# Nanobody recognition of an HTH arsR-type domain-containing protein

The target was an HTH arsR-type domain-containing protein from Microbacterium.

Target sequence: MIGANPIRASIVRLLAQSSEPKTTGDIERELGGVTYQTVFRHIRELEAEGIVTSNARENRGGQRVLYTVDRDALRRELDEYSRYLLGESHEGDDAI

Starting nanobody, numbered sequentially along the chain: EVQLVESGGGLVQAGGSLRLSCVASGITVSDYPFAWYRQPPGNERDWVATIYLDGINYADSVKGRFTVSRDNAKNTLYLQMNSLEPEDTATYYCWDDYNDIWGQGTLVTVSS

Folding the sequences together gives this model.
């Protein structure tokens, strides 16, 4: 869960507050106190989960990889977790 | 004080092979992403390959012919170039993505 991991939450907050996309190095430098490898791992996991998006569609070459947050995806995840905690969530396929 | 020094360029016949080296100082090559670019005479720099912490990506034009590797003990990146063609003629640069630092380049000339 994003909110339960302070490093992941800090990455998402930094990206959400930024007017410009950021590289993994930008994120590492601005957060401070974490390694590049730690930021790299978390940002790739966030991208795989759909919370963060990048300009690297098929392969990750030919340009610097720049990340932004997908605010709608983030809101959906937080809403699902909120409903779960409140005993309201049973996200079955019957909502389709 | 990050420095990258490319070497290994030279004149080679079409169909030949060449290995380029990029010796890094001030940064550990295994911990950060690095790339190879090339600049053909009179043209812009073209991307060749990028080595990330989790894999390597190649430009379509070099895929299958070029291989990137690291030697962590020597803090060195390599570009193995096989099946060279005249259109591979260029100055080759390594690039430190993390710091946005370029090496000086090494010239590769492929004769027909």
């Amino acid at each position: 869960m994003i909110g339960a991991n302070p490093i992941r939450a800090s990455i998402v907050r930094l990206l959400a507050q930024s007017s410009e996309p950021k590289t993994t190095g930008d994120i590492e430098r601005e957060l401070g106190g974490v390694t590049y490898q730690t930021v790299f791992r978390h940002i790739r996991e966030l991208e795989a989960e759909g919370i963060v998006t990048s300009n690297a569609r098929e392969n990750r070459g030919g340009q610097r990889v720049l990340y932004t947050v997908d605010r709608d995806a983030l809101r959906r995840e937080l809403d699902e977790y909120s409903r779960y905690l409140l005993g309201e969530s049973h996200e079955g396929d019957d909502a389709i | 004080e990050v420095q990258l020094v490319e070497s290994g360029g030279g004149l080679v016949q079409a169909g030949g092979s060449l290995r380029l080296s990029c010796v890094a100082s001030g940064i550990t090559v295994s911990d950060y992403p690095f790339a190879w670019y090339r600049q053909p005479p009179g043209n812009e720099r073209d991307w060749v390959a990028t080595i990330y912490l989790d894999g390597i990506n190649y430009a379509d034009s070099v895929k299958g012919r070029f291989t990137v590797s690291r030697d962590n003990a020597k803090n060195t990146l390599y570009l193995q170039m096989n099946s060279l063609e005249p259109e591979d003629t260029a100055t080759y640069y390594c690039w430190d993505d993390y710091n946005d630092i370029w090496g000086q380049g090494t010239l590769v000339t492929v004769s027909s």

All structures and binding outcomes described here were predicted by computation, and none was measured.

Design 1. L53Q/D54N had much lower predicted affinity than the starting nanobody, the first baseline. In the baseline's CDR2, L53 lay against target helix residues Y36, Q37 and F40, while D54 touched F40 and formed a salt bridge with target R44. The mutant could not be placed with confidence. Putting a polar amide against aromatic rings and removing the charge opposite R44 were both plausible costs.

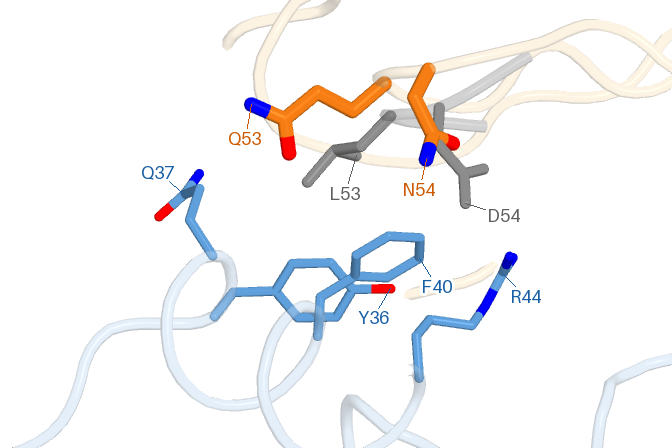
L53Q/D54N laid onto the earlier pose near target Y36, Q37, F40 and R44, with old side chains gray, new ones orange and target residues blue. In every panel, a dashed line is a polar contact in that particular model; the text counts only contacts that most of the models share.

Design 2. D31N/Y98H underperformed the baseline in silico by a wide margin. D31, in CDR1, had made a backbone hydrogen bond to target Q37. Y98, in CDR3, had rested on target G25, E28 and Y36 and hydrogen-bonded to E28. No reliable pose emerged. Histidine is shorter than tyrosine and may have been unable to span that site, although its effect was not isolated.

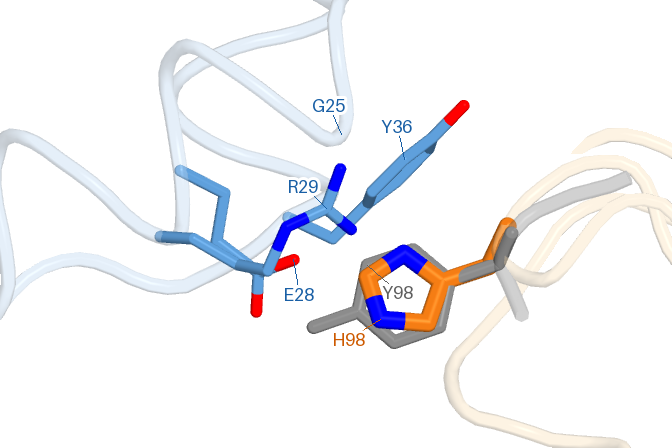
Y98H with target G25, E28, R29 and Y36.

Design 3. With T50V/Y98G, predicted affinity fell sharply. T50, in CDR2, had no persistent contact with the target, whereas glycine at 98 removed both the ring that covered target G25 and Y36 and the hydroxyl available to E28. The complex became uncertain, and the missing tyrosine seemed the likelier cause.

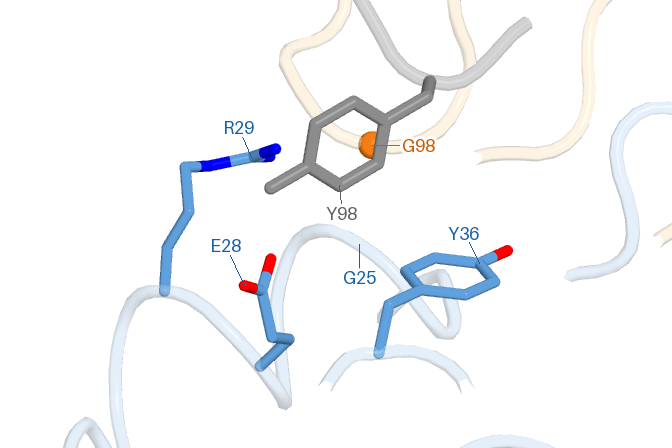
Y98G with target G25, E28, R29 and Y36.

Design 4. D31E/L53W underperformed in silico, and the baseline stood. Glutamate kept the charge at 31, but tryptophan brought a bulky, rigid ring to the place where leucine had fitted against target Y36, Q37 and F40. Crowding was a possible explanation, though there was no dependable pose in which to check it.

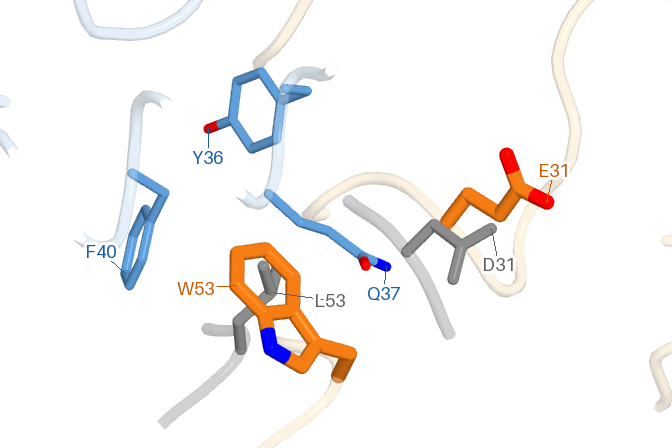
D31E/L53W with target Y36, Q37 and F40.

Design 5. D31R/N57H outperformed the baseline in silico and replaced it. R31 kept the backbone hydrogen bond to target Q37 and also packed against that residue. In CDR2, N57 had only grazed target N59, whereas H57 lay against R60 in the same target loop. A long arginine chain and a flat imidazole both offer more packing surface than the residues they replaced, so either could have contributed.

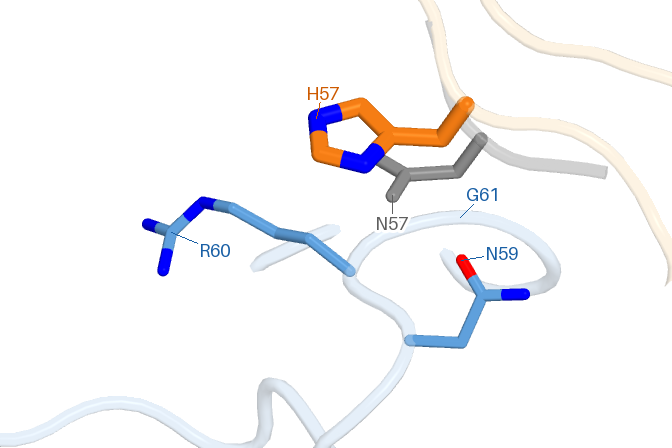
N57H with target N59, R60 and G61.

Design 6. Predicted affinity was far lower for R31D/Y52P. The restored D31 hydrogen-bonded to target Q37 but lacked arginine's packing. Y52, in CDR2, had contacted target F40 and R60 and hydrogen-bonded to the R60 backbone, and proline made no lasting contact in its place. Proline also restricts the backbone and may have distorted CDR2, a cost distinct from simply losing the ring.

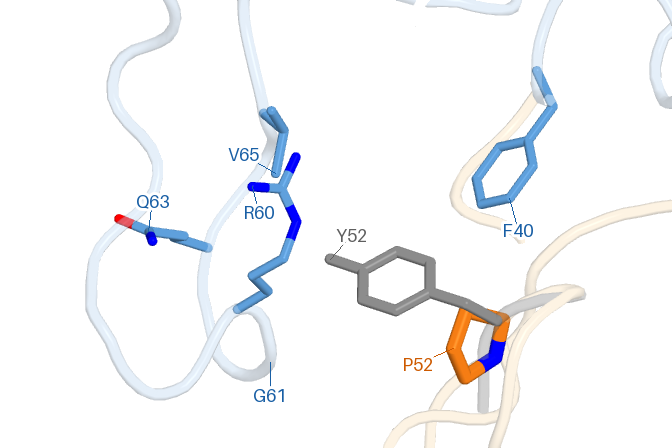
Y52P with target F40, R60, G61, Q63 and V65.

Design 7. R31W/Y98M heavily underperformed the baseline in silico. In this baseline, Y98 packed against target G25, E28, R29 and Y36, hydrogen-bonded to E28, and made backbone hydrogen bonds with R29 and R64. Methionine is hydrophobic but has neither a flat face nor a hydroxyl, which may be why no trustworthy pose was found. Replacing R31, which had contacted target Q37, could also have mattered.

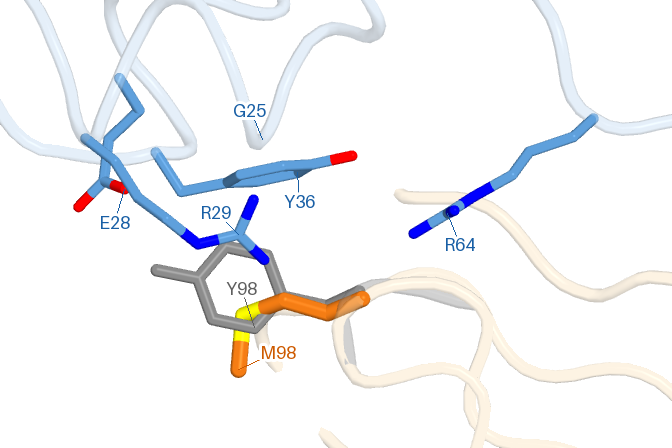
Y98M laid onto the earlier pose near target G25, E28, R29, Y36 and R64.

Design 8. For L53V/D54E, predicted affinity was much lower. The shorter V53 still met target Y36 and Q37 but no longer reached F40. E54 touched F40 but lost the salt bridge to target R44, suggesting that the carboxylate's position mattered as well as its charge. Binder H57 also came away from target R60. New hydrogen bonds from binder W47 and T50 to the target G61 backbone did not compensate.

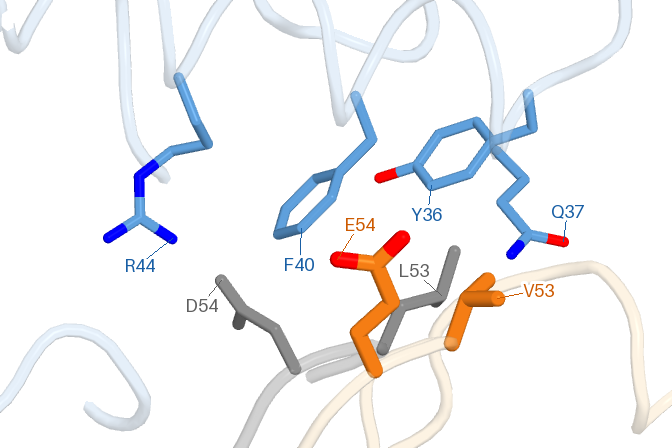
L53V/D54E with target Y36, Q37, F40 and R44.

Design 9. The CDR3 pair D97K/Y98D underperformed severely in silico. D97 had held target R64 through a salt bridge and a backbone hydrogen bond. Lysine now brought positive charge toward that arginine, while aspartate replaced the tyrosine ring with negative charge near target E28. Repulsion at either site could explain the absence of a credible pose.

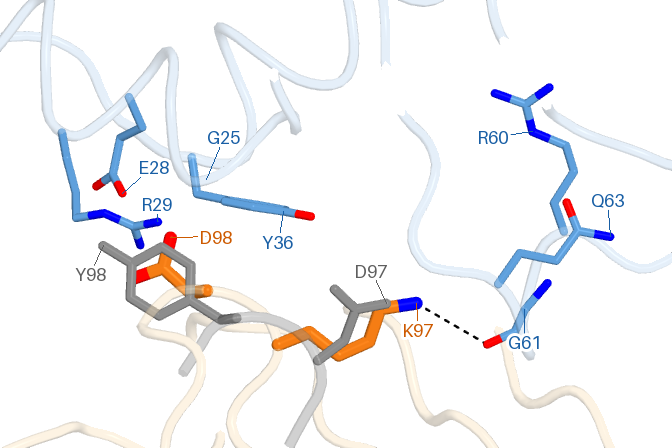
D97K/Y98D with target residues including G25, E28, R29, Y36 and R60.

Design 10. P33N/H57D left predicted affinity essentially unchanged, and the baseline was kept. In CDR1, the packing of P33 against target Y36 gave way to a hydrogen bond from N33. D57 only brushed target R60 and G61, despite a charge complementary to arginine, and binder Y58 lost its backbone hydrogen bond to target N59. A gain at 33 may have offset those losses, or all the effects may have been small.

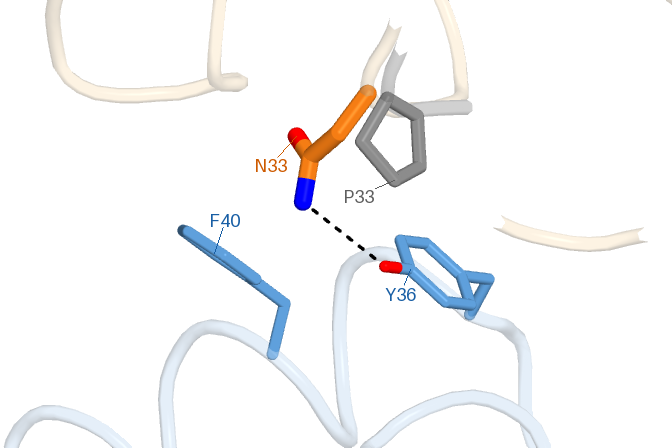
P33N with target Y36 and F40.

Design 11. Y32N/L53V showed a steep drop in predicted affinity. Y32, in CDR1, and L53 had both leaned on target Y36, and both replacements offered it less nonpolar surface. The binding mode was no longer well defined. Because V53 had still allowed a pose in design 8, the loss of the Y32 ring probably added to the damage.

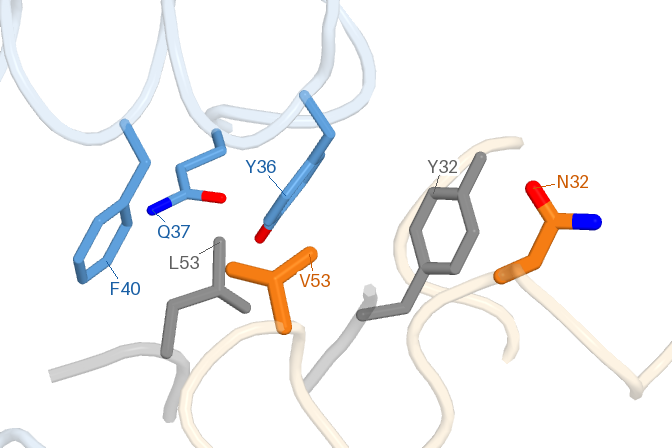
Y32N/L53V with target Y36, Q37 and F40.

Design 12. In silico, P33M/H57N greatly underperformed the baseline. P33 had packed against target Y36 and H57 against target R60, but the mutant's contacts could not be assigned reliably. N57 had been compatible with a pose in the starting nanobody, so suspicion fell mainly on methionine, perhaps too long for the space beside Y36.

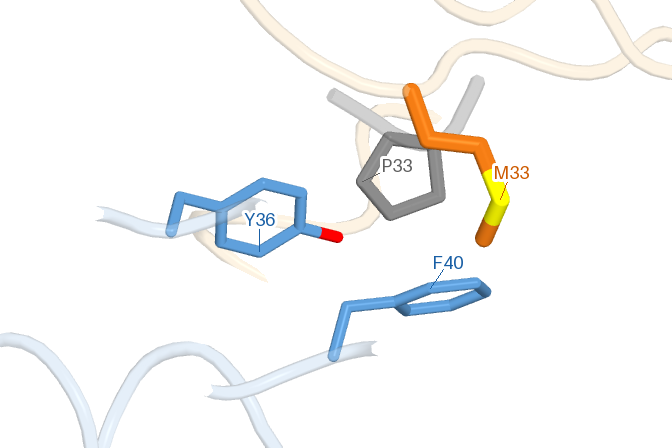
P33M with target Y36 and F40.

Design 13. Y52A/H57Y gave higher predicted affinity and became the baseline. Alanine gave up the contacts of Y52 with target F40 and R60. However, Y57 extended across target R60 and G61, and binder W47 and T50 gained hydrogen bonds to the G61 backbone. The larger ring at 57 may have more than repaid the loss. The result also suggested that losing the Y52 contacts was not the whole explanation for design 6.

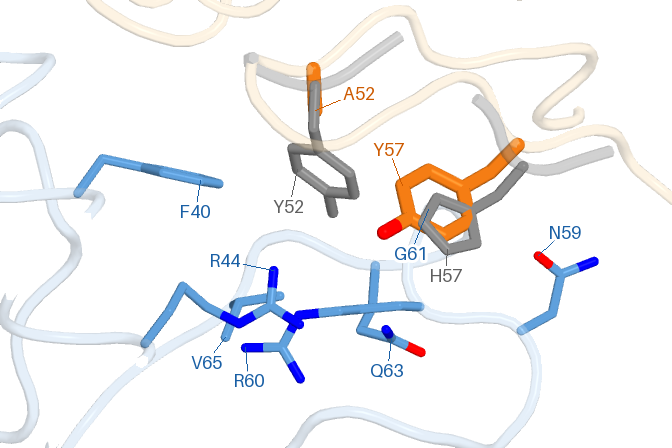
Y52A/H57Y with target residues including F40, N59, R60 and G61.

Design 14. P33D/A52F outperformed the baseline in silico by a large margin, and both mutations were carried forward. Where proline had only packed against target Y36, D33 hydrogen-bonded to it and packed against both Y36 and F40. F52 reached target F40, R60 and V65, which alanine had not engaged. Binder Y57 shifted from target G61 to N59, and the hydrogen bonds from W47 and T50 to G61 disappeared. A ring linking the target's helix and loop, together with a short acceptor for the Y36 hydroxyl, plausibly outweighed those losses.

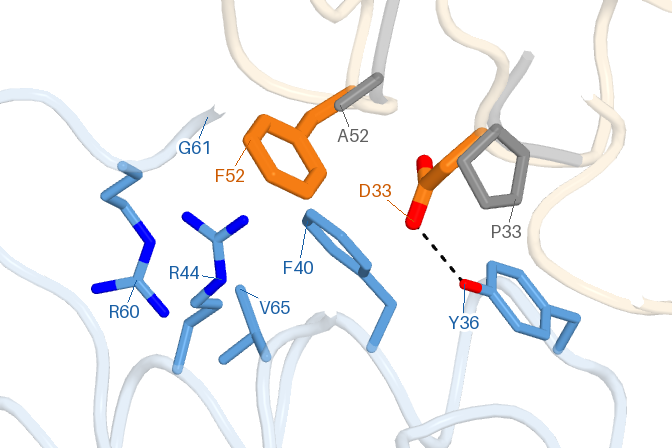
P33D/A52F with target residues including Y36, F40, R60 and V65.

Design 15. Predicted affinity was far lower after D33E/D100S. E33 kept the same kinds of contact with target Y36 and F40, so those did not explain the decline. In CDR3, S100 hydrogen-bonded to target R64 where D100 had packed against it. Binder W95 lost its contact with R64, and Y57 its contact with target N59. Removing negative charge near R64, or accommodating a longer side chain at 33, may have loosened the fit.

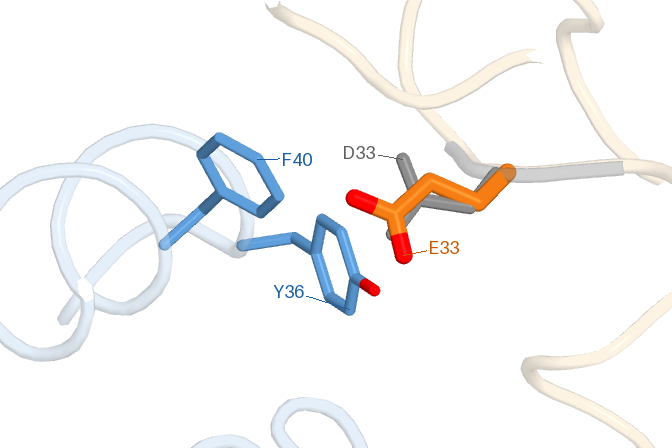
D33E with target Y36 and F40.

Design 16. L53V/D97S markedly underperformed in silico. V53 retained target Y36 and F40 but lost Q37, again covering less than leucine. S97 made no stable contact, forfeiting the salt bridge and backbone hydrogen bond to target R64. Binder F52 and Y57 lost target V65 and N59, respectively. The hydrogen bonds from W47 and T50 to target G61 returned, so these were evidently no guarantee of higher predicted affinity.

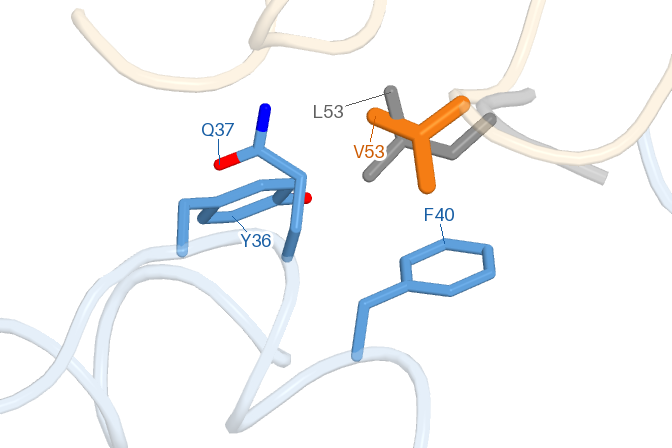
L53V with target Y36, Q37 and F40.

Design 17. D33F/Y58F had much lower predicted affinity than the baseline. Phenylalanine at 33 could not reproduce the hydrogen bond to target Y36 and added considerable bulk. Y58, in CDR2, had bonded to target N59 through the backbone, an interaction that need not depend on its hydroxyl. Position 33 was therefore the likelier source of trouble, though the pose was too uncertain to show this.

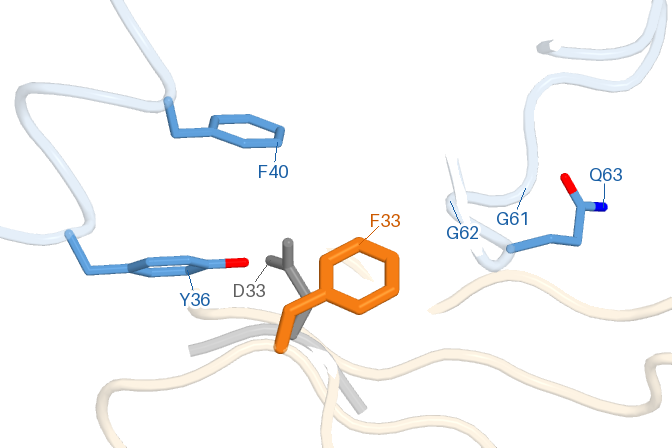
D33F with target residues including Y36, F40 and G61.

Design 14 was the best overall. It differed from the start by D31R/P33D/Y52F/N57Y, with far higher predicted affinity and a confidently modelled interface.

Final nanobody: EVQLVESGGGLVQAGGSLRLSCVASGITVSRYDFAWYRQPPGNERDWVATIFLDGIYYADSVKGRFTVSRDNAKNTLYLQMNSLEPEDTATYYCWDDYNDIWGQGTLVTVSS

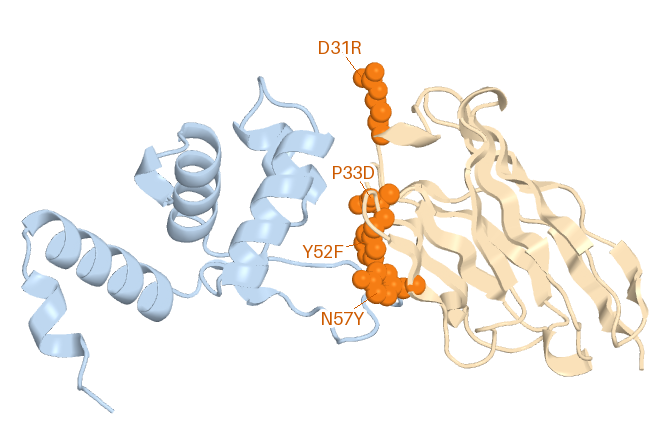
The final complex, with the target pale blue, the binder pale orange and the side chains that differ from the start shown as orange spheres.

Because mutations were made in pairs, the preference at any single position remained an inference. Against the target's Y36–R44 helix, the predictions favored an aromatic Y32 and a short, polar D33 beside Y36, a leucine at 53 spanning Y36, Q37 and F40, and an aspartate at 54 paired with R44. R31 was retained but was not among the final interface contacts.

Along the target's N59–V65 loop, they favored aromatic rings: F52 bridging F40, R60 and V65, Y57 against N59 and R60, and framework W47 over N59, G61 and G62, supported by the backbone hydrogen bond from Y58 to N59. Target R64 was best served by the acidic D97, with W95 and D100 packed alongside. Binder Y98 supplied a ring and a hydroxyl to the site formed by target G25, E28, R29 and Y36, and every design that replaced it lost a well-defined pose.

The predictions disfavored designs with longer or bulkier residues at 33, proline at 52, substitutes for L53 or Y98, or loss of the aspartates facing R44 and R64. Even exchanging aspartate for glutamate appeared only in designs that underperformed, suggesting that this target required the right reach as well as the right charge.